The target is molybdenum cofactor biosynthesis protein B from Bacilli, and the binder is an 80-residue helical minibinder.

Target sequence: MEQKSFIKVACSILTISDTRNLDTDTSGQLIQSALETAGHEVISRIVVPDDVTLIKQKINELAVNGSFCLITNGGTGIAKRDFTYEALFATIQQEIPGFGEIFRMLSYEEVGSRAMVSRAFAGFSENGLLLFALPGSSNACQLAMQKLIVPELPHLIAERQK

Starting binder sequence: SEEDEAVDLNDEEMNEVNEKKVKLVQDLSKFMKKQGLSLEKQVAIVQELRQRYYQSKNKTFFLKKNRKLLEKAIKAAKKQ

The predicted pose of the binder on its target:
């Protein structure tokens, strides 16, 4: 499908994982490939442990690298000790709630009621970035990139600049 | 000063502006780092720049005035 009215967006990717590095970061590599295939720029892709302090530090570093958009993956589960989702969500000034709603709707078609625990979200953060927070699995990342982020990213950035 | 009039940019013009915006943020970050500002202060200044950019009706004109924004940002950071 040809993209209409294309605006190239500079993006960064943050993979949250205690076990992956850049070479084994399958989800981050998939996100990068989807963005670049669509004509966007990936300024940085990094992997950070699931530690809220380190995650916030790395987000701050990405906030000053010229990116308009940050895509994270991992850390969106509902485990009792999982503070990463709450920490990421707390940075949002203006949520795009339809992202999470549609993501779970599409995810339901693939995994059924399990989609209920997938806490993906999107919004404009206090540091001025458009943030997409995704589950860590490659399948969830592919779904979000193919069905939501790639199709809508140019428009979301254009609307913010009005 | 010649423009706060809204300017409709085609995609190629907007992409050129966006490339200049990326470079401006990167240059500003390098400058602030050389001035000894903490990462937290750098983020605050870049956040302010982004808000002003988003509110600007003439993005090309805004980016041409980046020197004045750098001076203002440094002044604001030194007050903290």
């Amino acid at each position: 499908m040809e993209q209409k009215s294309f605006i190239k967006v500079a993006c960064s990717i943050l993979t949250i994982s205690d076990t992956r590095n850049l070479d084994t970061d399958t989800s981050g590599q998939l996100i990068q490939s989807a963005l670049e295939t669509a004509g966007h720029e990936v300024i940085s892709r990094i992997v950070v442990p699931d530690d809220v302090t380190l995650i916030k530090q790395k987000i701050n570093e990405l906030a000053v690298n010229g990116s308009f958009c940050l895509i994270t993956n991992g850390g969106t589960g509902i485990a009792k000790r999982d503070f990463t989702y709450e920490a990421l969500f707390a940075t949002i000034q203006q949520e795009i709630p339809g992202f999470g709603e549609i993501f779970r709707m599409l995810s339901y078609e693939e995994v059924g009621s399990r989609a209920m625990v997938s806490r993906a979200f999107a919004g404009f953060s206090e540091n001025g970035l458009l943030l997409f927070a995704l589950p860590g699995s490659s399948n969830a990342c592919q779904l979000a990139m193919q069905k939501l982020i790639v199709p809508e990213l140019p428009h979301l950035i254009a609307e913010r600049q009005k | 000063s010649e423009e706060d009039e809204a300017v409709d940019l085609n995609d190629e013009e907007m992409n050129e502006v966006n490339e200049k915006k990326v470079k401006l943020v990167q240059d500003l970050s390098k400058f602030m780092k050389k001035q000894g500002l903490s990462l937290e202060k750098q983020v605050a200044i870049v956040q302010e720049l982004r808000q002003r950019y988003y509110q600007s009706k003439n993005k090309t004109f805004f980016l041409k005035k980046n020197r004045k924004l750098l001076e203002k940002a440094i002044k604001a950071a030194k007050k903290q």

The site on the target includes the loop from Ser5 to Lys8, a helix end and the loop after it from Asn60 to Phe68, the stretch from Glu126 to Leu129, and Arg160 and Gln161. The binder faces it mainly with helices 1 and 2. All structures and outcomes here are computed rather than measured, and real binding may differ.

## Variant 1: V46W

If V46W is introduced into the starting binder, binding is predicted to weaken sharply. Val46, in helix 2, rests against target Val64. The tryptophan variant cannot be placed reliably on the target, so its contacts are unknown, though the ring may simply be too large. The starting binder remains the working design.

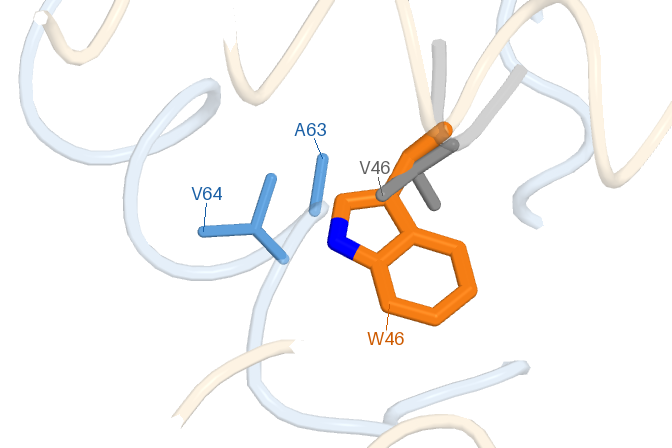
V46W beside target Ala63 and Val64, with the old side chain in gray, the new one in orange and target residues in blue. Only one of the repeated predictions is pictured each time, with dashes for its possible hydrogen bonds; the description keeps to bonds found in a majority of the models.

## Variant 2: K59L

With K59L, the binder is expected to bind more tightly. Lys59, in helix 3, touches target Gln161 and hydrogen-bonds to its backbone. Leu59 has no lasting contact with the target, and binder Tyr53 and Tyr54 also leave Gln161. These losses do not explain the gain. K59L enters the working design.

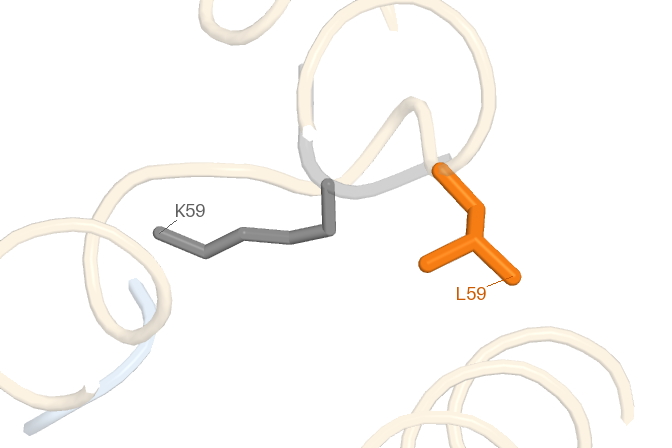
K59L, with the old binder overlaid on the new pose and no target residue near enough to draw.

## Variant 3: N66A

Predicted status of N66A: affinity improves over the working design. Neither side chain at this helix 3 position holds a contact with the target. Elsewhere, binder Met14 reaches target Gln161, and binder Gln51 gains a hydrogen bond to the backbone of target Glu126. Alanine favors helices more than asparagine does, so it may act by steadying the fold. N66A is carried forward.

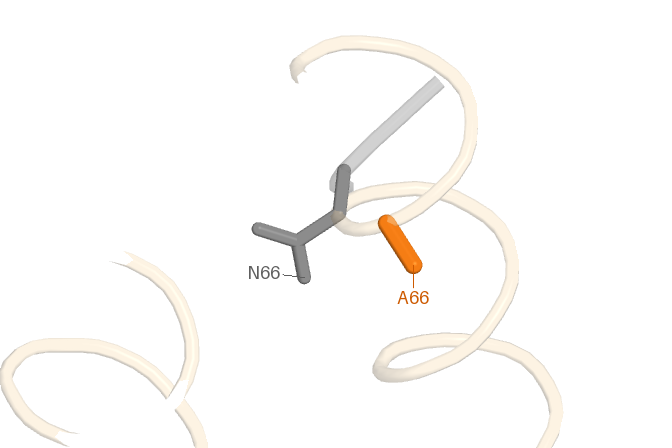
N66A, with the old binder superimposed on the new pose and no target residue within drawing range.

## Variant 4: Q26Y

For binding to the target, Q26Y is predicted to be detrimental. Gln26, in helix 1, lies against target Asn65 and hydrogen-bonds to its backbone. Tyrosine keeps the packing but loses the bond, and binder Val43 separates from target Val64. The flexible amide probably fits this loop backbone better than a rigid ring. Gln26 stays.

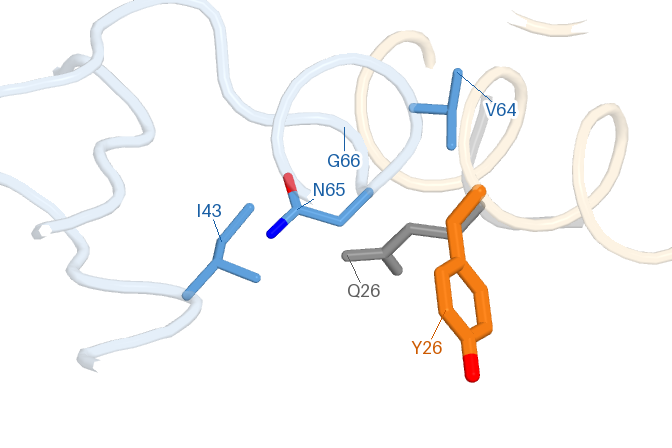
Q26Y near target Ile43, Val64, Asn65 and Gly66.

## Variant 5: Y54N

If Y54N is introduced, modelled binding stays about the same. In the working design, Tyr54 of helix 2 leans on target Phe68. Asn54 only grazes target Gln161, and binder Lys21 also loses touch with Phe68. The tyrosine ring appears dispensable in this background, but the mutation is not kept.

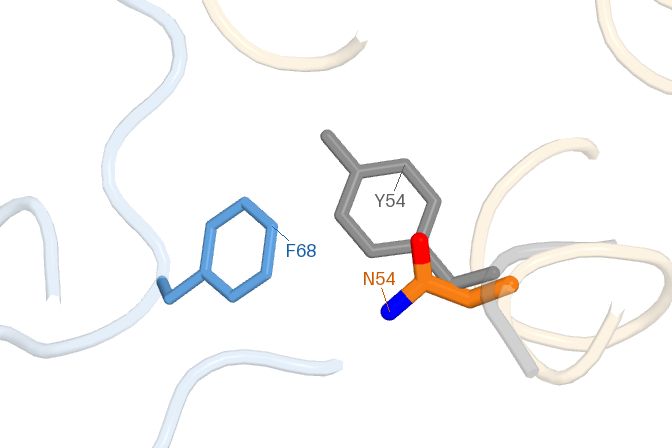
Y54N next to target Phe68.

## Variant 6: V43K

With V43K, the binder is expected to bind less tightly. Val43, in helix 2, sits against target Asn60 and Val64. Lysine stays on Asn60 and adds a hydrogen bond to it, but gives up Val64. The new polar bond apparently does not make up for the lost nonpolar contact. The binder keeps Val43.

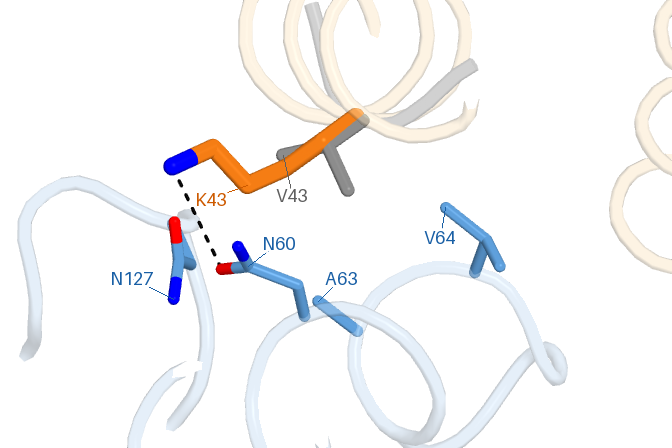
V43K with target Asn60, Ala63, Val64 and Asn127.

## Variant 7: V46M

Predicted status of V46M: affinity falls relative to the working design. Methionine touches target Val64 as valine does, but the binder shifts. Binder Val25 meets target Phe68 and binder Gln26 reaches target Glu41 and Ile43, while binder Asp11 loses its hold on target Phe6 and Ile7. The longer side chain may push the helices out of their preferred seating. The mutation is dropped.

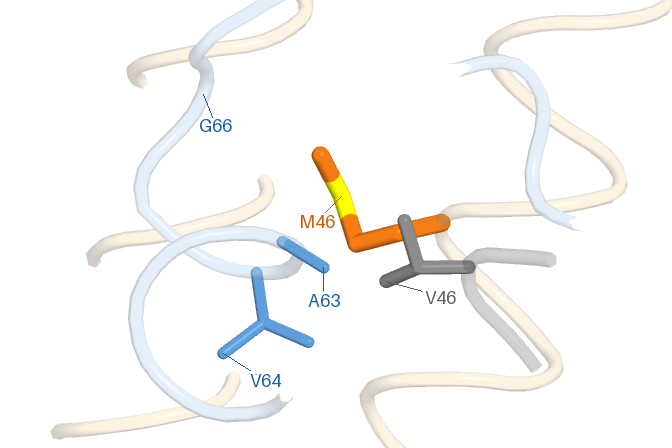
V46M beside target Ala63, Val64 and Gly66.

## Variant 8: R50A

For modelled binding, R50A is detrimental. Arg50, in helix 2, hydrogen-bonds to the backbone of target Ala63 and Ser67 and lies along target Gly128 and Leu129. Alanine keeps none of this, although binder Tyr54 picks up target Gln161. Arginine's long reach and its ability to donate hydrogen bonds to backbone carbonyls probably matter here. Arg50 stays.

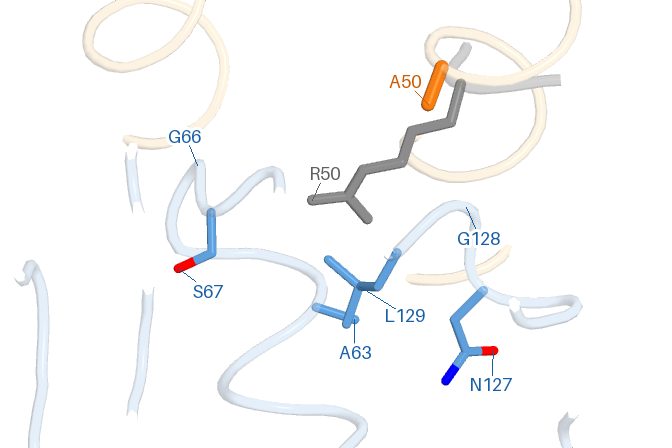
R50A among target Ala63, Ser67, Gly128, Leu129 and their neighbors.

## Variant 9: Q35E

If Q35E is introduced, binding is predicted to stay about level. Neither glutamine nor glutamate at this helix 1 position engages the target consistently, so the added charge probably has little to act on. The working design is unchanged.

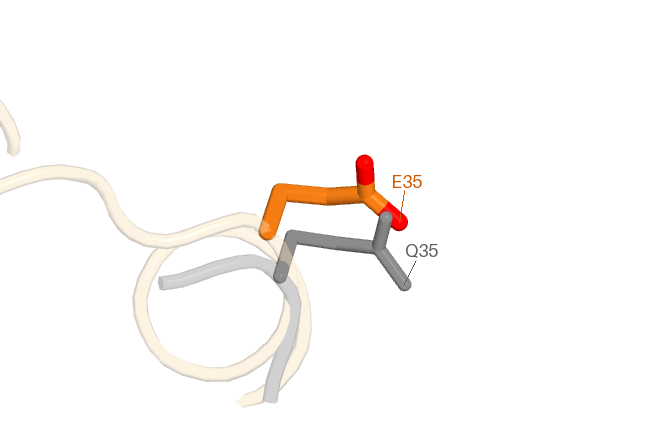
Q35E, with no target residue close enough to show.

## Variant 10: K21F

With K21F, tighter binding is expected. Lys21, in helix 1, already touches target Phe68, and phenylalanine makes this a contact between aromatic rings. Binder Tyr53 joins in on Phe68, binder Tyr54 reaches target Arg160, and binder Ser29 hydrogen-bonds to the backbone of target Val64. Binder Gln51 and Gln55 lose target Glu126 and Gln161, respectively. A nonpolar cluster around Phe68 plausibly outweighs those losses. K21F joins the working design.

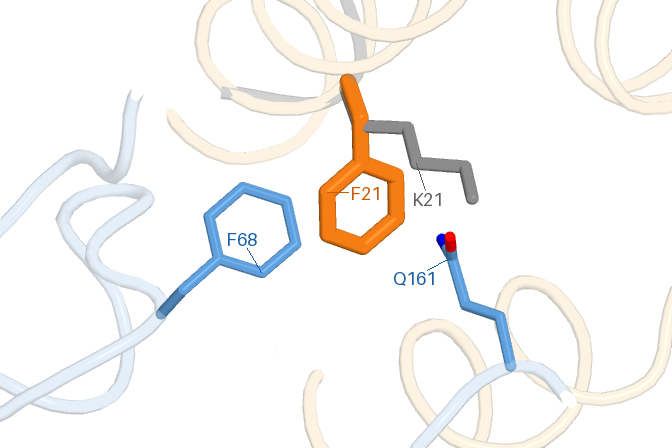
K21F with target Phe68 and Gln161.

## Variant 11: N15W

Computed status of N15W: affinity is diminished. Asn15, in helix 1, hydrogen-bonds to the backbone of target Phe6 and Lys8 and touches target Ile7 and Lys8. Tryptophan retains only the packing on Lys8. Binder Asp11 loses its bond to target Ser5 and its contact with Ile7, and binder Glu19 comes near the likewise negative target Glu41. Lost hydrogen bonds and repulsion may both contribute. Asn15 stays.

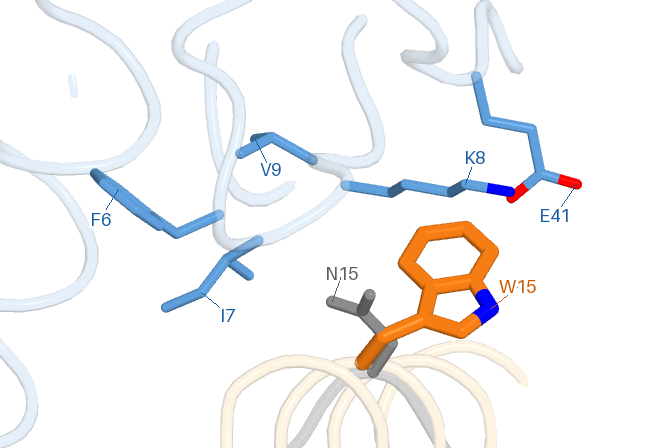
N15W beside target Phe6, Ile7, Lys8, Val9 and Glu41.

## Variant 12: N18W

For binding to the target, N18W is predicted to be strongly detrimental. Asn18, in helix 1, touches target Phe68. Tryptophan also reaches target Ile7, Lys8 and Ile157 and bonds to the Lys8 backbone, and helix 2 gains contacts too. However, binder Asp11 and Met14 both lose target Ile7, and Asp11 loses its bond to target Ser5. The ring may wedge the start of helix 1 away from this loop, though the contacts hardly explain so large a drop. The mutation is set aside.

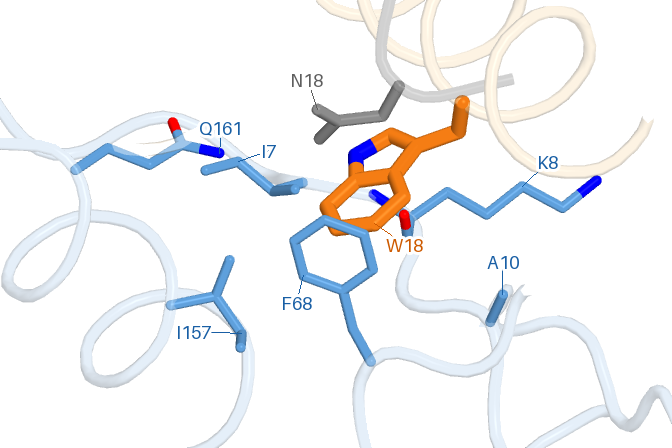
N18W among target Ile7, Lys8, Ala10, Phe68, Ile157 and Gln161.

## Variant 13: V22Q

If V22Q is introduced, predicted binding is about the same. Val22, in helix 1, covers target Gly66 and Phe68. Glutamine keeps Gly66 and trades Phe68 for contact with target Ile43 and a hydrogen bond to target Glu41. The exchange seems to balance, and Val22 stays.

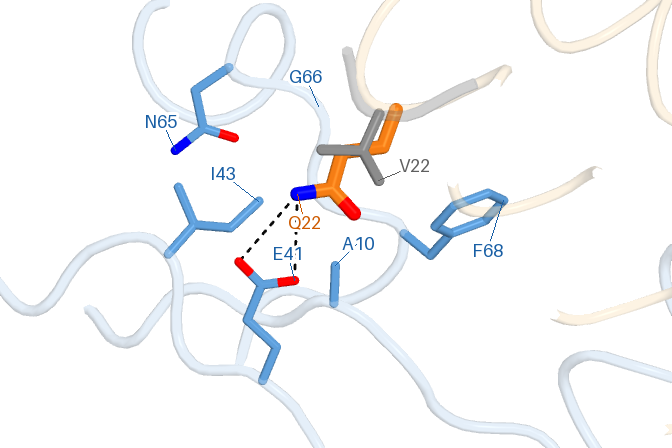
V22Q with target Glu41, Ile43, Gly66, Phe68 and nearby residues.

## Variant 14: V46Y

With V46Y, the binder is expected to bind much less tightly. Tyrosine still meets target Val64, but binder Ser29 loses its packing and hydrogen bond there, and binder Val22 leaves target Phe68. New contacts from binder Val25 to target Asn65 and binder Tyr54 to target Gly128 do not appear to compensate. Together with tryptophan and methionine, this suggests that position 46 has little spare room. Val46 stays.

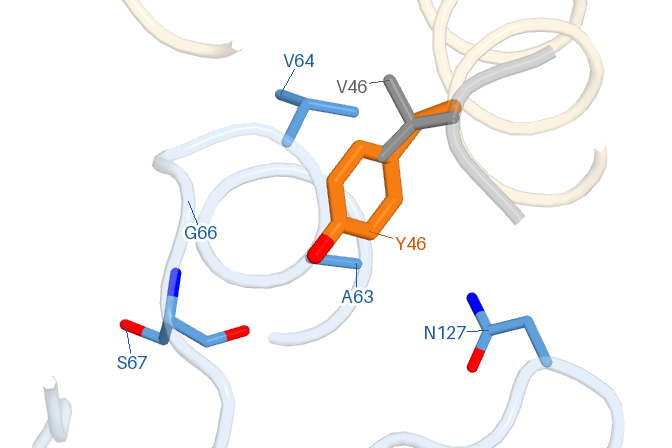
V46Y near target Ala63, Val64, Gly66, Ser67 and Asn127.

## Variant 15: R50P

Predicted status of R50P: affinity is far below that of the working design. Proline loses arginine's bonds to target Ala63 and Ser67 and its contact with target Gly128. Binder Asn15, Ser29 and Tyr53 lose contacts as well. The penalty exceeds that seen with alanine, probably because proline also distorts helix 2. The mutation is dropped.

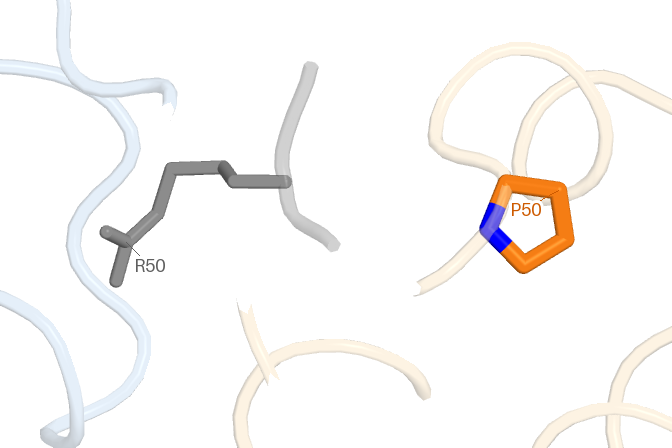
R50P, with the old binder overlaid on the new pose and no target residue near enough to show.

## Variant 16: N15T

For modelled binding, N15T is neutral. Threonine keeps asparagine's packing and backbone hydrogen bond at target Lys8 but lets go of target Phe6 and Ile7. Binder Glu19 gains a salt bridge with Lys8. Unlike tryptophan, a small polar side chain seems to preserve enough of the grip on this loop. The working design keeps Asn15.

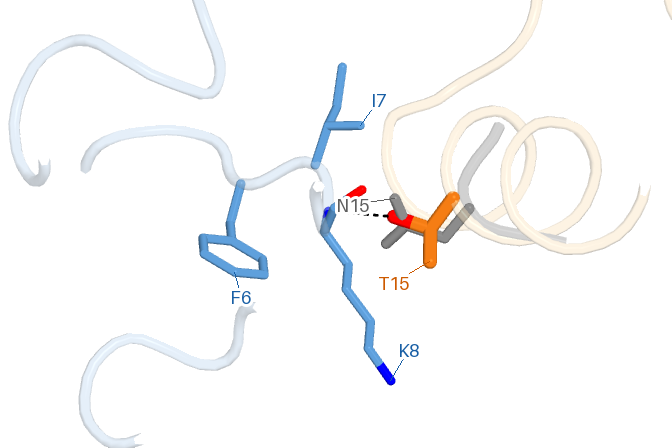
N15T beside target Phe6, Ile7 and Lys8.

## Variant 17: V25I

If V25I is introduced, binding is expected to change little. Both side chains at this helix 1 position rest on target Val64 and Gly66. Binder Gln47 gains a bond to the backbone of target Glu126, while binder Asn15 loses its packing against target Lys8. The extra carbon seems to fit without adding anything, and Val25 stays.

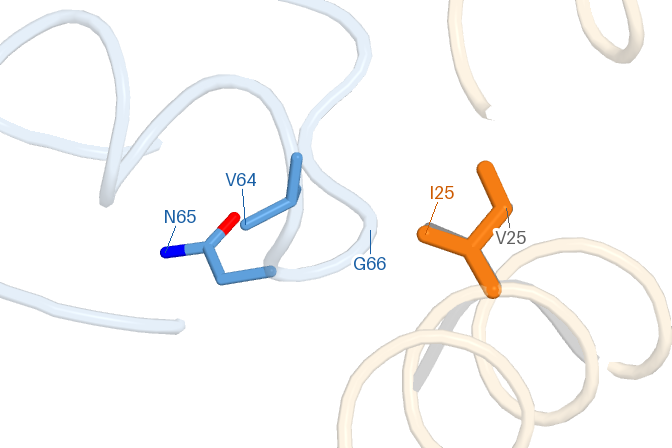
V25I against target Val64, Asn65 and Gly66.

## Variant 18: D11T

With D11T, the binder is expected to bind about as tightly. Asp11, early in helix 1, touches target Ser5, Phe6 and Ile7 and hydrogen-bonds to Ser5 and the Phe6 backbone. Threonine keeps only the packing on Ser5 and Phe6, and binder Asn15 loses its packing on target Lys8. The aspartate's hydrogen bonds therefore seem to contribute little on their own. The mutation is not kept.

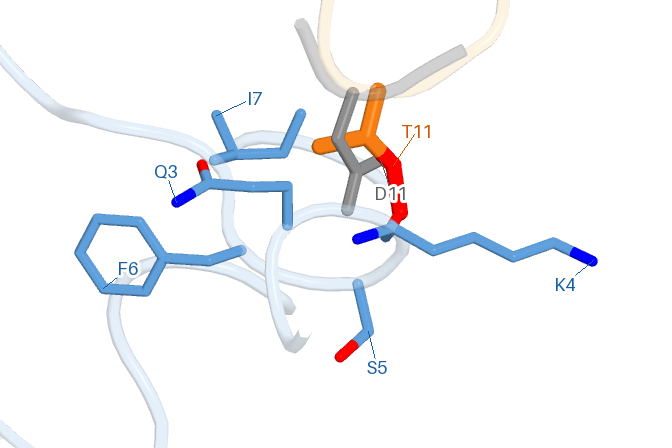
D11T along target Gln3, Lys4, Ser5, Phe6 and Ile7.

## The final design

The best design carries K21F, K59L and N66A. It is predicted to bind far better than the starting binder, and its interface is modelled with confidence.

Final binder sequence: SEEDEAVDLNDEEMNEVNEKFVKLVQDLSKFMKKQGLSLEKQVAIVQELRQRYYQSKNLTFFLKKARKLLEKAIKAAKKQ

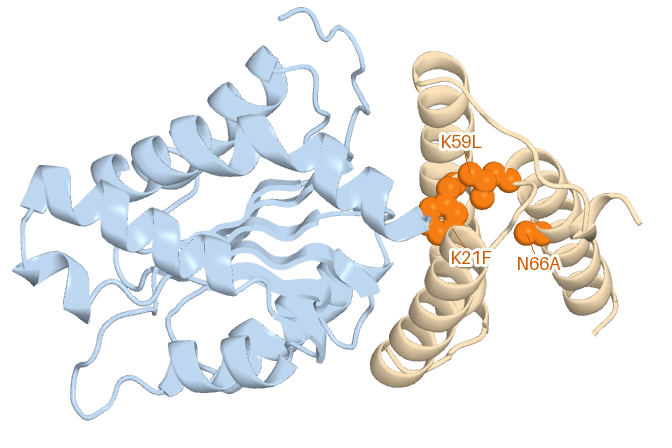
The final complex, with the target in pale blue, the binder in pale orange and the side chains changed by K21F, K59L and N66A as orange spheres.

## What this target wants

The predictions favor a binder that covers target Val64 and Phe68 with nonpolar side chains and hydrogen-bonds to the backbone nearby. On the binder, this means an aromatic ring at position 21 and compact hydrophobic residues at 43 and 46, with valine or isoleucine at 25. The favored backbone partners are arginine at 50, glutamine at 26 and a small polar residue at 15. Leucine at 59 and alanine at 66 are preferred without steady target contact, perhaps through the fold, while positions 11, 22, 35 and 54 tolerate the polar replacements tried.

The predictions disfavor larger side chains at binder position 46, tryptophan at 15 or 18, tyrosine at 26, lysine at 43 and the loss of Arg50, above all to proline. Extra contacts at one position can come with weaker predicted binding when the rest of the interface is disturbed.